The target is a STAS domain-containing protein, possibly just one domain of it.

Target sequence: MEIRTLFDEVPYEFALEGRLDTNTAPQLEDFVGDLYAQAVSDIVVDMKKCDFVSSAGLRVIVAMQKRASSSNGSLVFRHVQDEVMDVFQMTGFDKILTFV

Starting nanobody, numbered sequentially along the chain: QVQLVESGGGLVQSGDSLRLSCTASGRNPNIYIMGWYRQAPGKRRELVADIDRVGETYYADSVKGRFTISRDNTKDTVYLQMNSLKPEDTAVYYCNAYSVRLKTLYWGKGTQVTVSS

This is the structural model for those sequences.
């Protein structure tokens, strides 16, 4: 999975490219951990090239949402593919996440 | 807080062009993303095109090469130039805008575009 920075000011926007699964979820967790350490609080995630999200990936996304809520920040997802949106809807996360 | 006002919809013939515009107004909205969605009868609302504050664009495959999105950041206005229109482009077109400062996604009321064969 590739994580590619698209905009590095406010908001911080990055793309997820590939699969967000048990093997790659730690990569996302480490990446956003570094952003949080730099006091980044407004995040936009482009999922145009992300075709799969596992339960491990969902846990990282939920943690990102919890962090955004607790820090008075924001978290927004763009270009979510139908298959991944189905996973969010099946788990009810479509009701707590913000999509543009 | 923020209001989106769309214009430019109408009834046209296949092969014609239309230009949609949408202006975000309100106190200091700081709009990062503006875009156009459309919804045809009996179908889900779909993203047509969007553009971020730095001018990076995205287009649905069904409109690539025919539609062009652009924005004027000084007026918080987004435009959709729709060329070579087809009957399958018939839909209500909705503007949206995401404000980072307000942490809110805003939607317009929609404008009807009808393309007759």
């Amino acid at each position: 999975m590739e994580i590619r920075t698209l905009f590095d000011e406010v908001p911080y926007e990055f793309a997820l490219e590939g699969r967000l699964d048990t093997n790659t979820a730690p990569q996302l967790e480490d990446f956003v951990g570094d952003l949080y350490a730099q006091a980044v609080s407004d995040i936009v995630v482009d999922m145009k090239k992300c075709d799969f999200v596992s339960s491990a990936g969902l846990r990282v996304i939920v943690a990102m949402q919890k962090r955004a809520s607790s820090s008075n920040g924001s978290l927004v997802f763009r270009h979510v593919q139908d298959e991944v949106m189905d996973v969010f809807q099946m788990t009810g996360f479509d009701k707590i996440l913000t999509f543009v | 807080q923020v209001q989106l006002v769309e214009s430019g919809g109408g009834l046209v013939q296949s092969g014609d062009s239309l230009r949609l515009s949408c202006t975000a107004s309100g106190r200091n909205p700081n709009i990062y993303i503006m875009g156009w969605y459309r919804q045809a009868p009996g179908k889900r609302r779909e993203l047509v095109a969007d553009i971020d504050r730095v001018g990076e664009t995205y287009y649905a495959d069904s409109v690539k090469g025919r539609f062009t999105i652009s924005r004027d950041n000084t007026k918080d206005t987004v435009y959709l130039q729709m060329n070579s229109l087809k009957p399958e482009d018939t839909a209500v077109y909705y503007c949206n805008a995401y404000s980072v400062r307000l942490k809110t996604l805003y939607w317009g009321k929609g404008t009807q575009v009808t393309v007759s064969s």

All structures and outcomes here are computed predictions, not laboratory measurements.

## Candidate 1

Q: What does Y to R at binder position 58, in CDR2, do?

A: The change is computed to be unfavorable. The tyrosine rests against target K48 and H79, whereas arginine finds no lasting partner, perhaps repelled by the lysine. Binder D50 also loses its hydrogen bond to target H79.

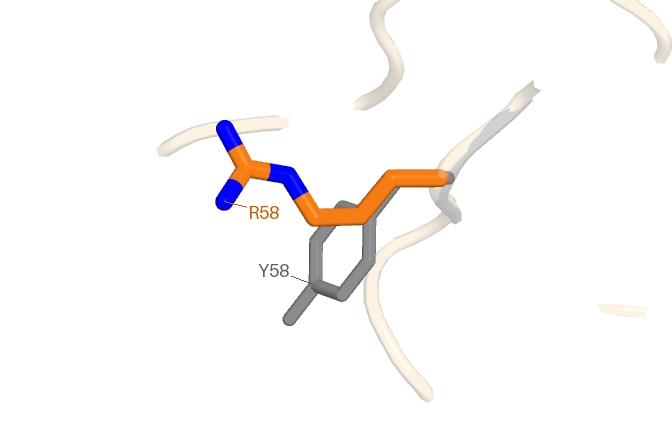
Y to R at position 58, with the old binder overlaid on the new pose and no target residue near enough to draw; close-ups show old side chains gray, new ones orange and target residues blue. Each close-up shows one of several predicted models, with close polar atoms joined by dashes; some don't hold up in repeat predictions, and the text doesn't count them.

## Candidate 2

Q: How do Y to L at position 98 and K to Q at position 103 fare in CDR3?

A: The pair is computed to be strongly unfavorable, leaving no reliable placement on the target. Binder Y98 covers target V76 and V100, and binder K103 forms a salt bridge with target D42. Losing either the ring or the charge could be responsible.

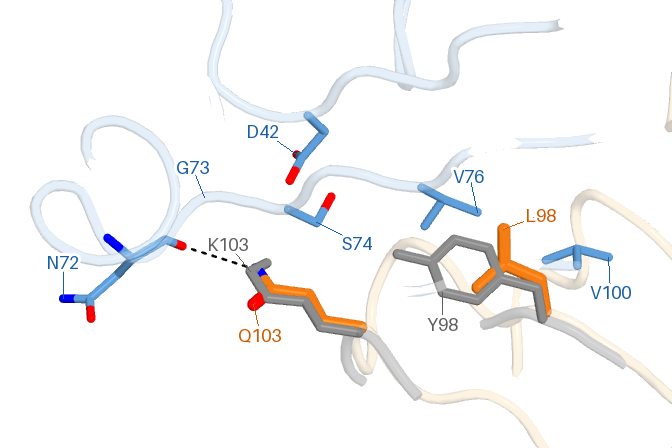
Y to L at 98 and K to Q at 103, with target D42, V76 and V100.

## Candidate 3

Q: What about Y to W at position 32, in CDR1?

A: This is computed to be very unfavorable, and the pose becomes uncertain. The tyrosine nestles among target F7, P11, E13 and V44, hydrogen-bonding to E13. Bulkier and without a hydroxyl, tryptophan probably cannot reproduce that fit.

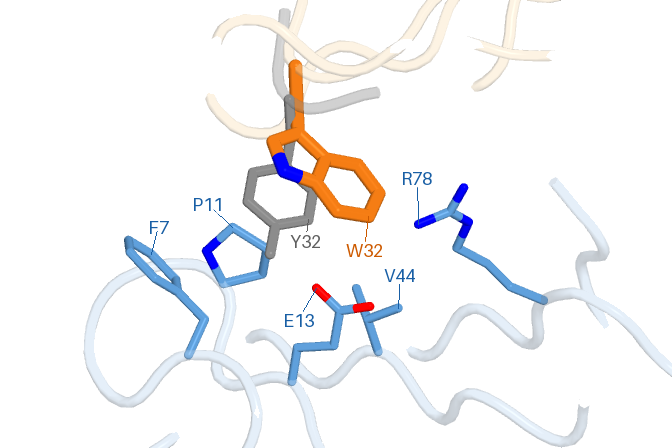
Y to W at 32, with target F7, P11, E13 and V44.

## Candidate 4

Q: What follows from Y to F at position 58, Y to W at 98 and L to Y at 102?

A: Together they are computed to be favorable, and become the running best. Binder F58 keeps target K48 and H79, while W98 adds target S74 and T98 to V76 and V100. Position 102 has no steady contact either way, and binder V100 leaves target D42. The broader ring at 98 plausibly helps, but is not tested alone.

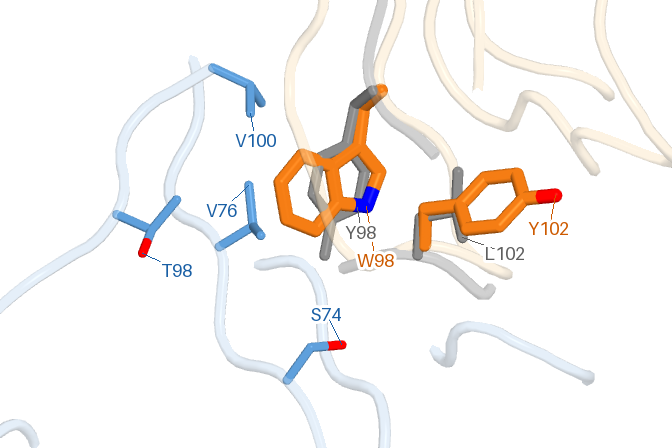
Y to W at 98 and L to Y at 102, with target S74, V76, T98 and V100.

## Candidate 5

Q: How does D to V at position 50, in CDR2, turn out?

A: It is computed to be highly unfavorable, with no trustworthy pose. The aspartate forms a salt bridge with target R78 and a hydrogen bond with H79. Nonpolar valine can make neither.

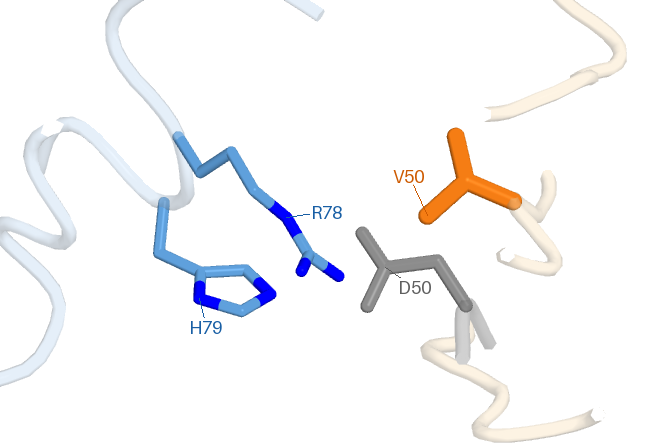
D to V at 50, with target R78 and H79.

## Candidate 6

Q: And D to W at position 50 with R to P at 53?

A: These too are computed to be strongly unfavorable, and the binder's placement is unclear. Tryptophan removes the charge facing target R78. Proline removes binder R53's hydrogen bond to the backbone of target V10 and may distort CDR2.

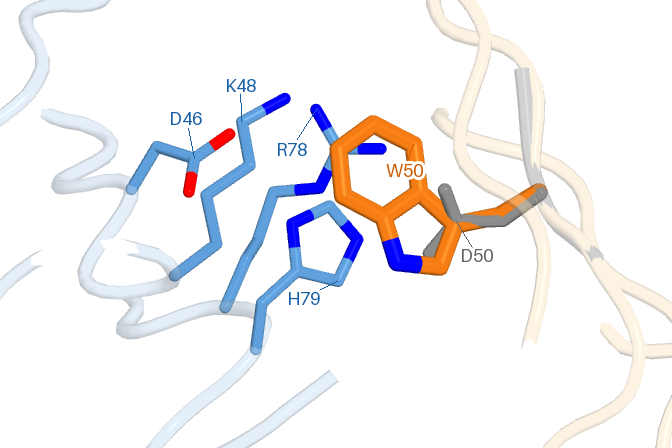
D to W at 50, overlaid on the earlier design's pose, with target R78 and H79.

## Candidate 7

Q: What happens with K to G at position 103?

A: Glycine is computed to be very unfavorable, yielding no dependable pose. The lysine pairs with target D42 and lies along G73 and S74. Without a side chain, CDR3 likely loses an anchor.

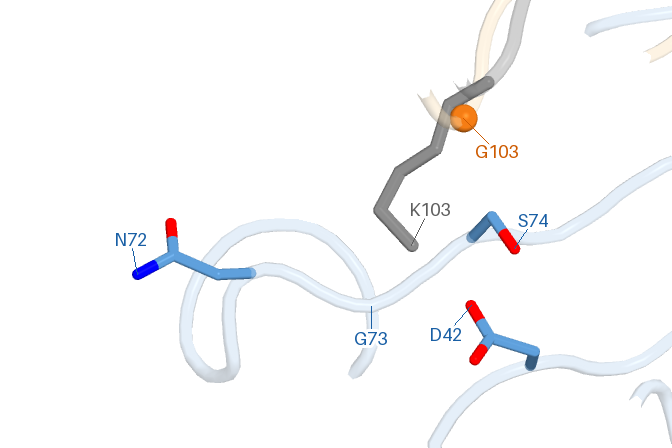
K to G at 103, with target D42, G73 and S74.

## Candidate 8

Q: What comes of V to T at position 54, in CDR2, and L to E at 105, in CDR3?

A: The combination is computed to be highly unfavorable, and the pose is unresolved. Binder V54 touches target F7, and binder L105 touches target V100. Both changes bring polar groups to hydrophobic partners, so either could be costly.

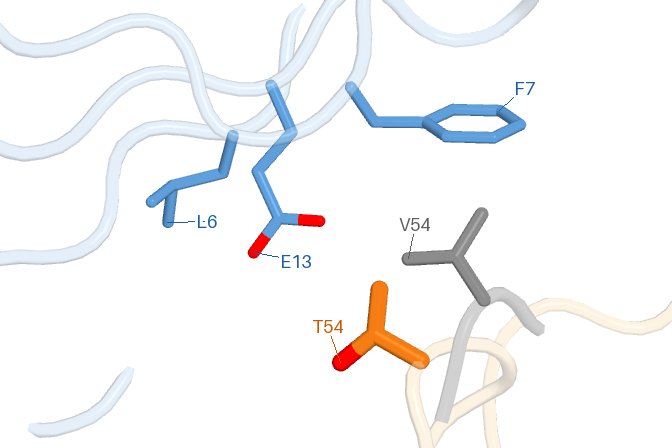
V to T at 54, with target L6, F7 and E13.

## Candidate 9

Q: How do F to D at position 58 and W to Y at 98 compare?

A: They are computed to be strongly unfavorable. Binder D58 hydrogen-bonds to target H79, but the ring's packing is gone, as are binder D50's contacts with H79. Binder Y98 gives up target S74 and T98. Since the starting design docks with Y98, the aspartate is a likely contributor.

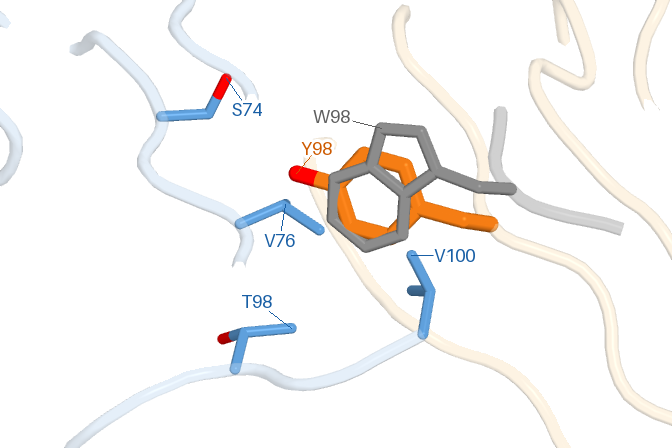
W to Y at 98, with target S74, V76, T98 and V100.

## Candidate 10

Q: What about D to L at position 52, T to S at 57 and F to L at 58?

A: This CDR2 trio is computed to be very unfavorable, with no convincing pose. In the running best, binder D52 pairs with target R78 but sits near the like-charged E13, while T57 only grazes target K48. A polar group and the ring at 58 disappear together, so the cause is ambiguous.

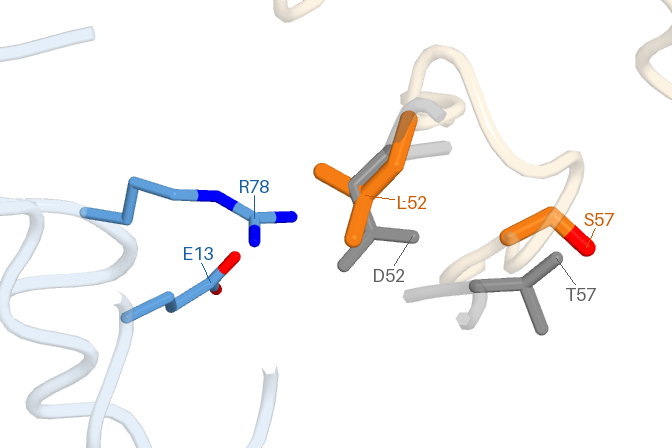
D to L at 52 and T to S at 57, with target E13 and R78.

## Candidate 11

Q: What is the effect of I to R at position 33, in CDR1?

A: Arginine is computed to be highly unfavorable, and docking becomes unreliable. The isoleucine sits against target R78 and V100, where a long, positive side chain probably meets crowding and repulsion.

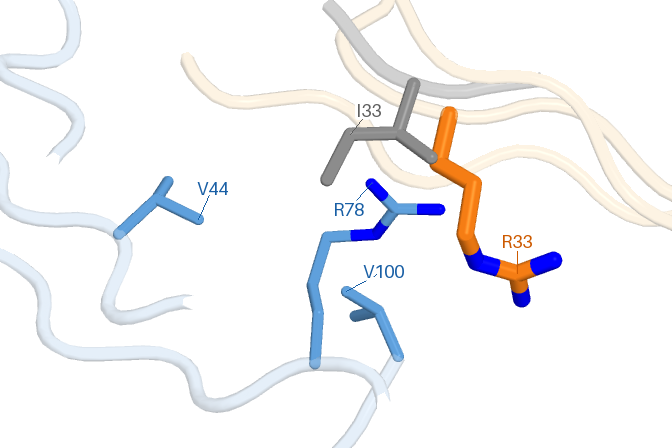
I to R at 33, with target V44, R78 and V100.

## Candidate 12

Q: How do R to K at position 53 and T to S at 104, in CDR3, fare?

A: The pair is computed to be favorable and is carried forward as the running best. Position 53 loses its hydrogen bond to the backbone of target V10, and 104 has no stable contact before or after. The contacts do not explain the gain.

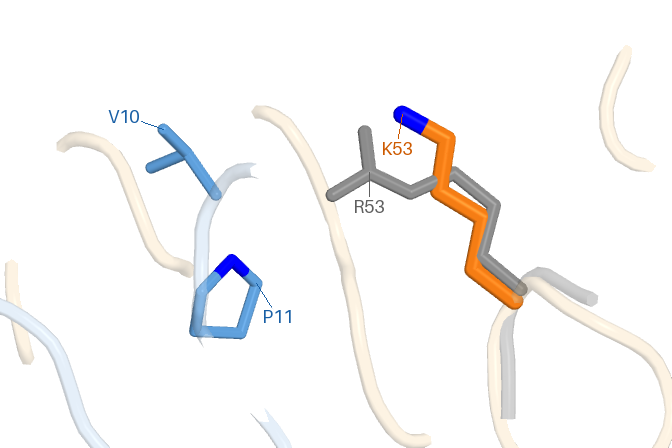
R to K at 53, with target V10 and P11.

## Candidate 13

Q: What does D to A at position 50 do?

A: Alanine is computed to be strongly unfavorable, giving no credible pose. It is too small to crowd anything, which suggests that the missing bonds to target R78 and H79 are the problem.

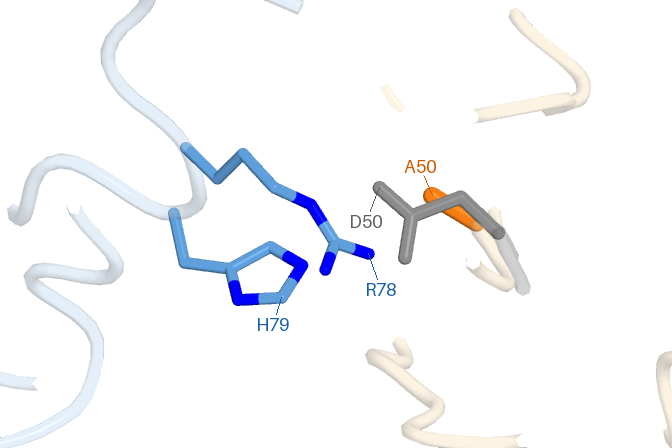
D to A at 50, with target R78 and H79.

## Candidate 14

Q: What about D to N at both positions 50 and 52?

A: The double change is computed to be unfavorable, though the binder still docks. Binder N50 hydrogen-bonds to target R78 and H79, and N52 to target E13, but both salt bridges to R78 vanish. Framework Y37 also loses its hydrogen bond to the backbone of target V100.

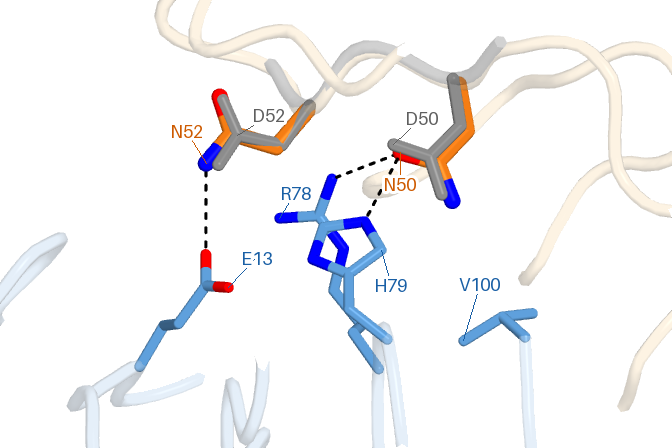
D to N at 50 and 52, with target E13, R78 and H79.

## Candidate 15

Q: What results from I to L at position 51, D to Y at 52 and V to I at 54?

A: The set is computed to be very unfavorable, and no clear pose emerges. Binder I51 merely brushes target R78, D52 lies between target E13 and R78, and V54 meets target F7. Added bulk at 52 or 54 may crowd this area.

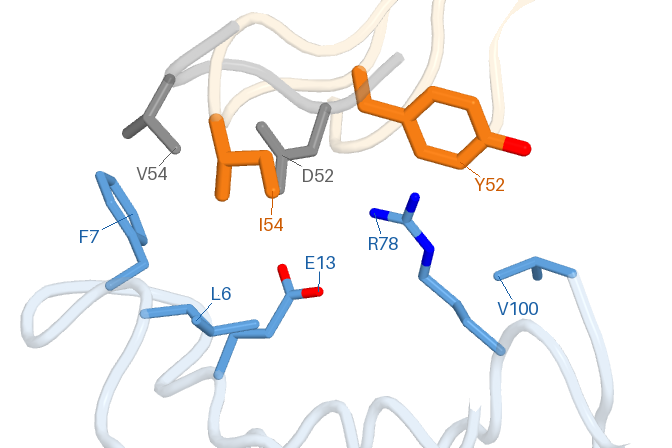
D to Y at 52 and V to I at 54, with target F7, E13 and R78.

## Candidate 16

Q: How does D to N at position 52 fare alone?

A: It is computed to be favorable, making a new running best. Asparagine gives up the salt bridge to target R78, but replaces likely repulsion from target E13 with a hydrogen bond. This points to the lost charge at 50 as the cost in candidate 14.

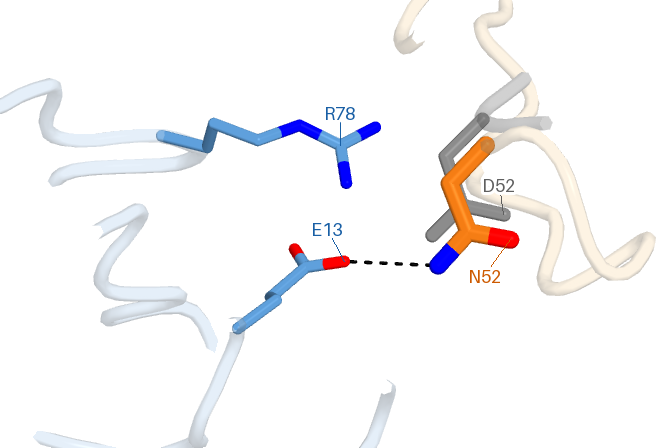
D to N at 52, with target E13 and R78.

## Candidate 17

Q: What happens with F to Y at position 58?

A: The change is computed to be roughly neutral, so F58 stays. Both rings lie against target K48 and H79, and the hydroxyl seems unimportant. Candidate 4's gain therefore probably comes from its other changes.

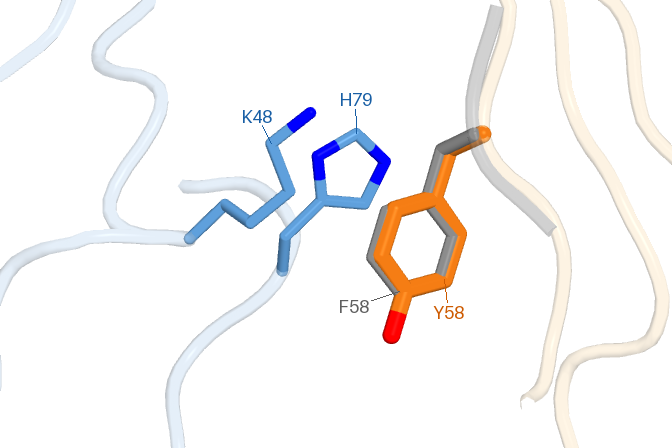
F to Y at 58, with target K48 and H79.

## Candidate 18

Q: And K to R at position 103?

A: Arginine is computed to make little difference, and K103 is kept. It preserves the contacts with target D42, G73 and S74 and adds a hydrogen bond to the backbone of N72. A long, positive side chain appears to be what counts.

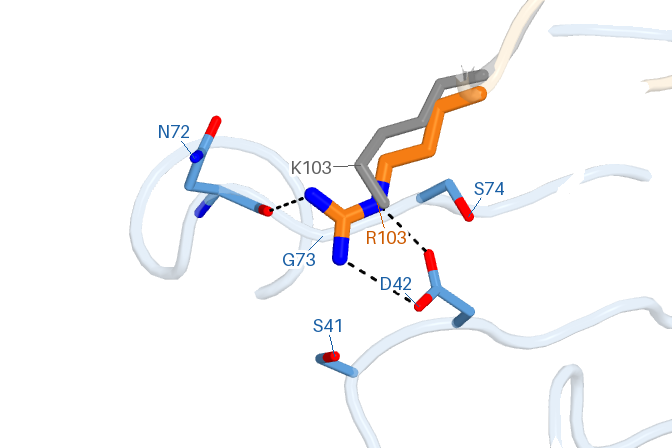
K to R at 103, with target D42, N72, G73 and S74.

## Candidate 19

Q: What do Y to W at position 32, D to E at 50 and N to R at 52 do together?

A: They are computed to be highly unfavorable, leaving the pose in doubt. All three enlarge side chains that hydrogen-bond to target E13 or H79. Binder W32 is already very costly alone, so this says little about the other two.

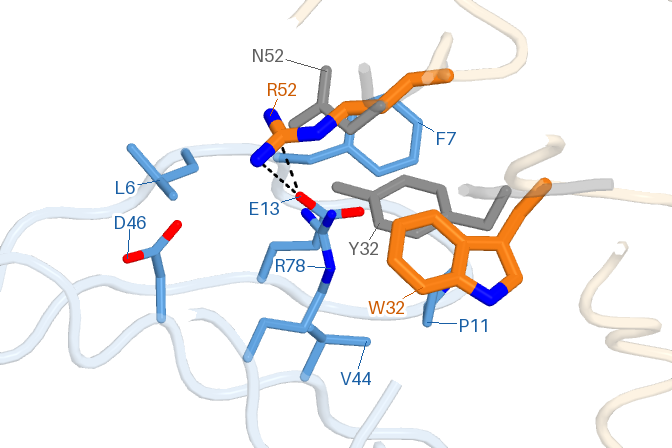
Y to W at 32 and N to R at 52, with target F7, E13 and R78.

## What the target wants

Candidate 16 is the best overall, computed to be far more favorable than the start. It combines the changes from candidates 4, 12 and 16.

Final sequence: QVQLVESGGGLVQSGDSLRLSCTASGRNPNIYIMGWYRQAPGKRRELVADINKVGETFYADSVKGRFTISRDNTKDTVYLQMNSLKPEDTAVYYCNAWSVRYKSLYWGKGTQVTVSS

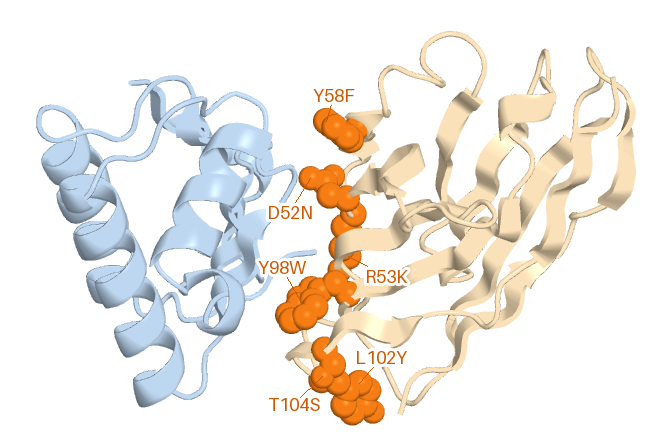
The final complex, with the target pale blue, the binder pale orange and changed side chains as orange spheres.

The predictions favor two charged anchors on the binder: aspartate at 50 for target R78 and H79, and lysine or arginine at 103 for target D42. Facing target E13, they favor tyrosine at 32 and a small, neutral hydrogen-bonding residue, asparagine, at 52.

Around these, they favor phenylalanine or tyrosine at 58 against target K48 and H79, and probably tryptophan at 98 over target S74, V76 and V100. The best design also keeps hydrophobic I33, V54, V100 and L105, though only I33 is tested alone.

The predictions argue against neutralizing either anchor, enlarging Y32 to tryptophan, keeping a negative charge at 52, or placing arginine at 33 or 58 beside the target's own positive residues.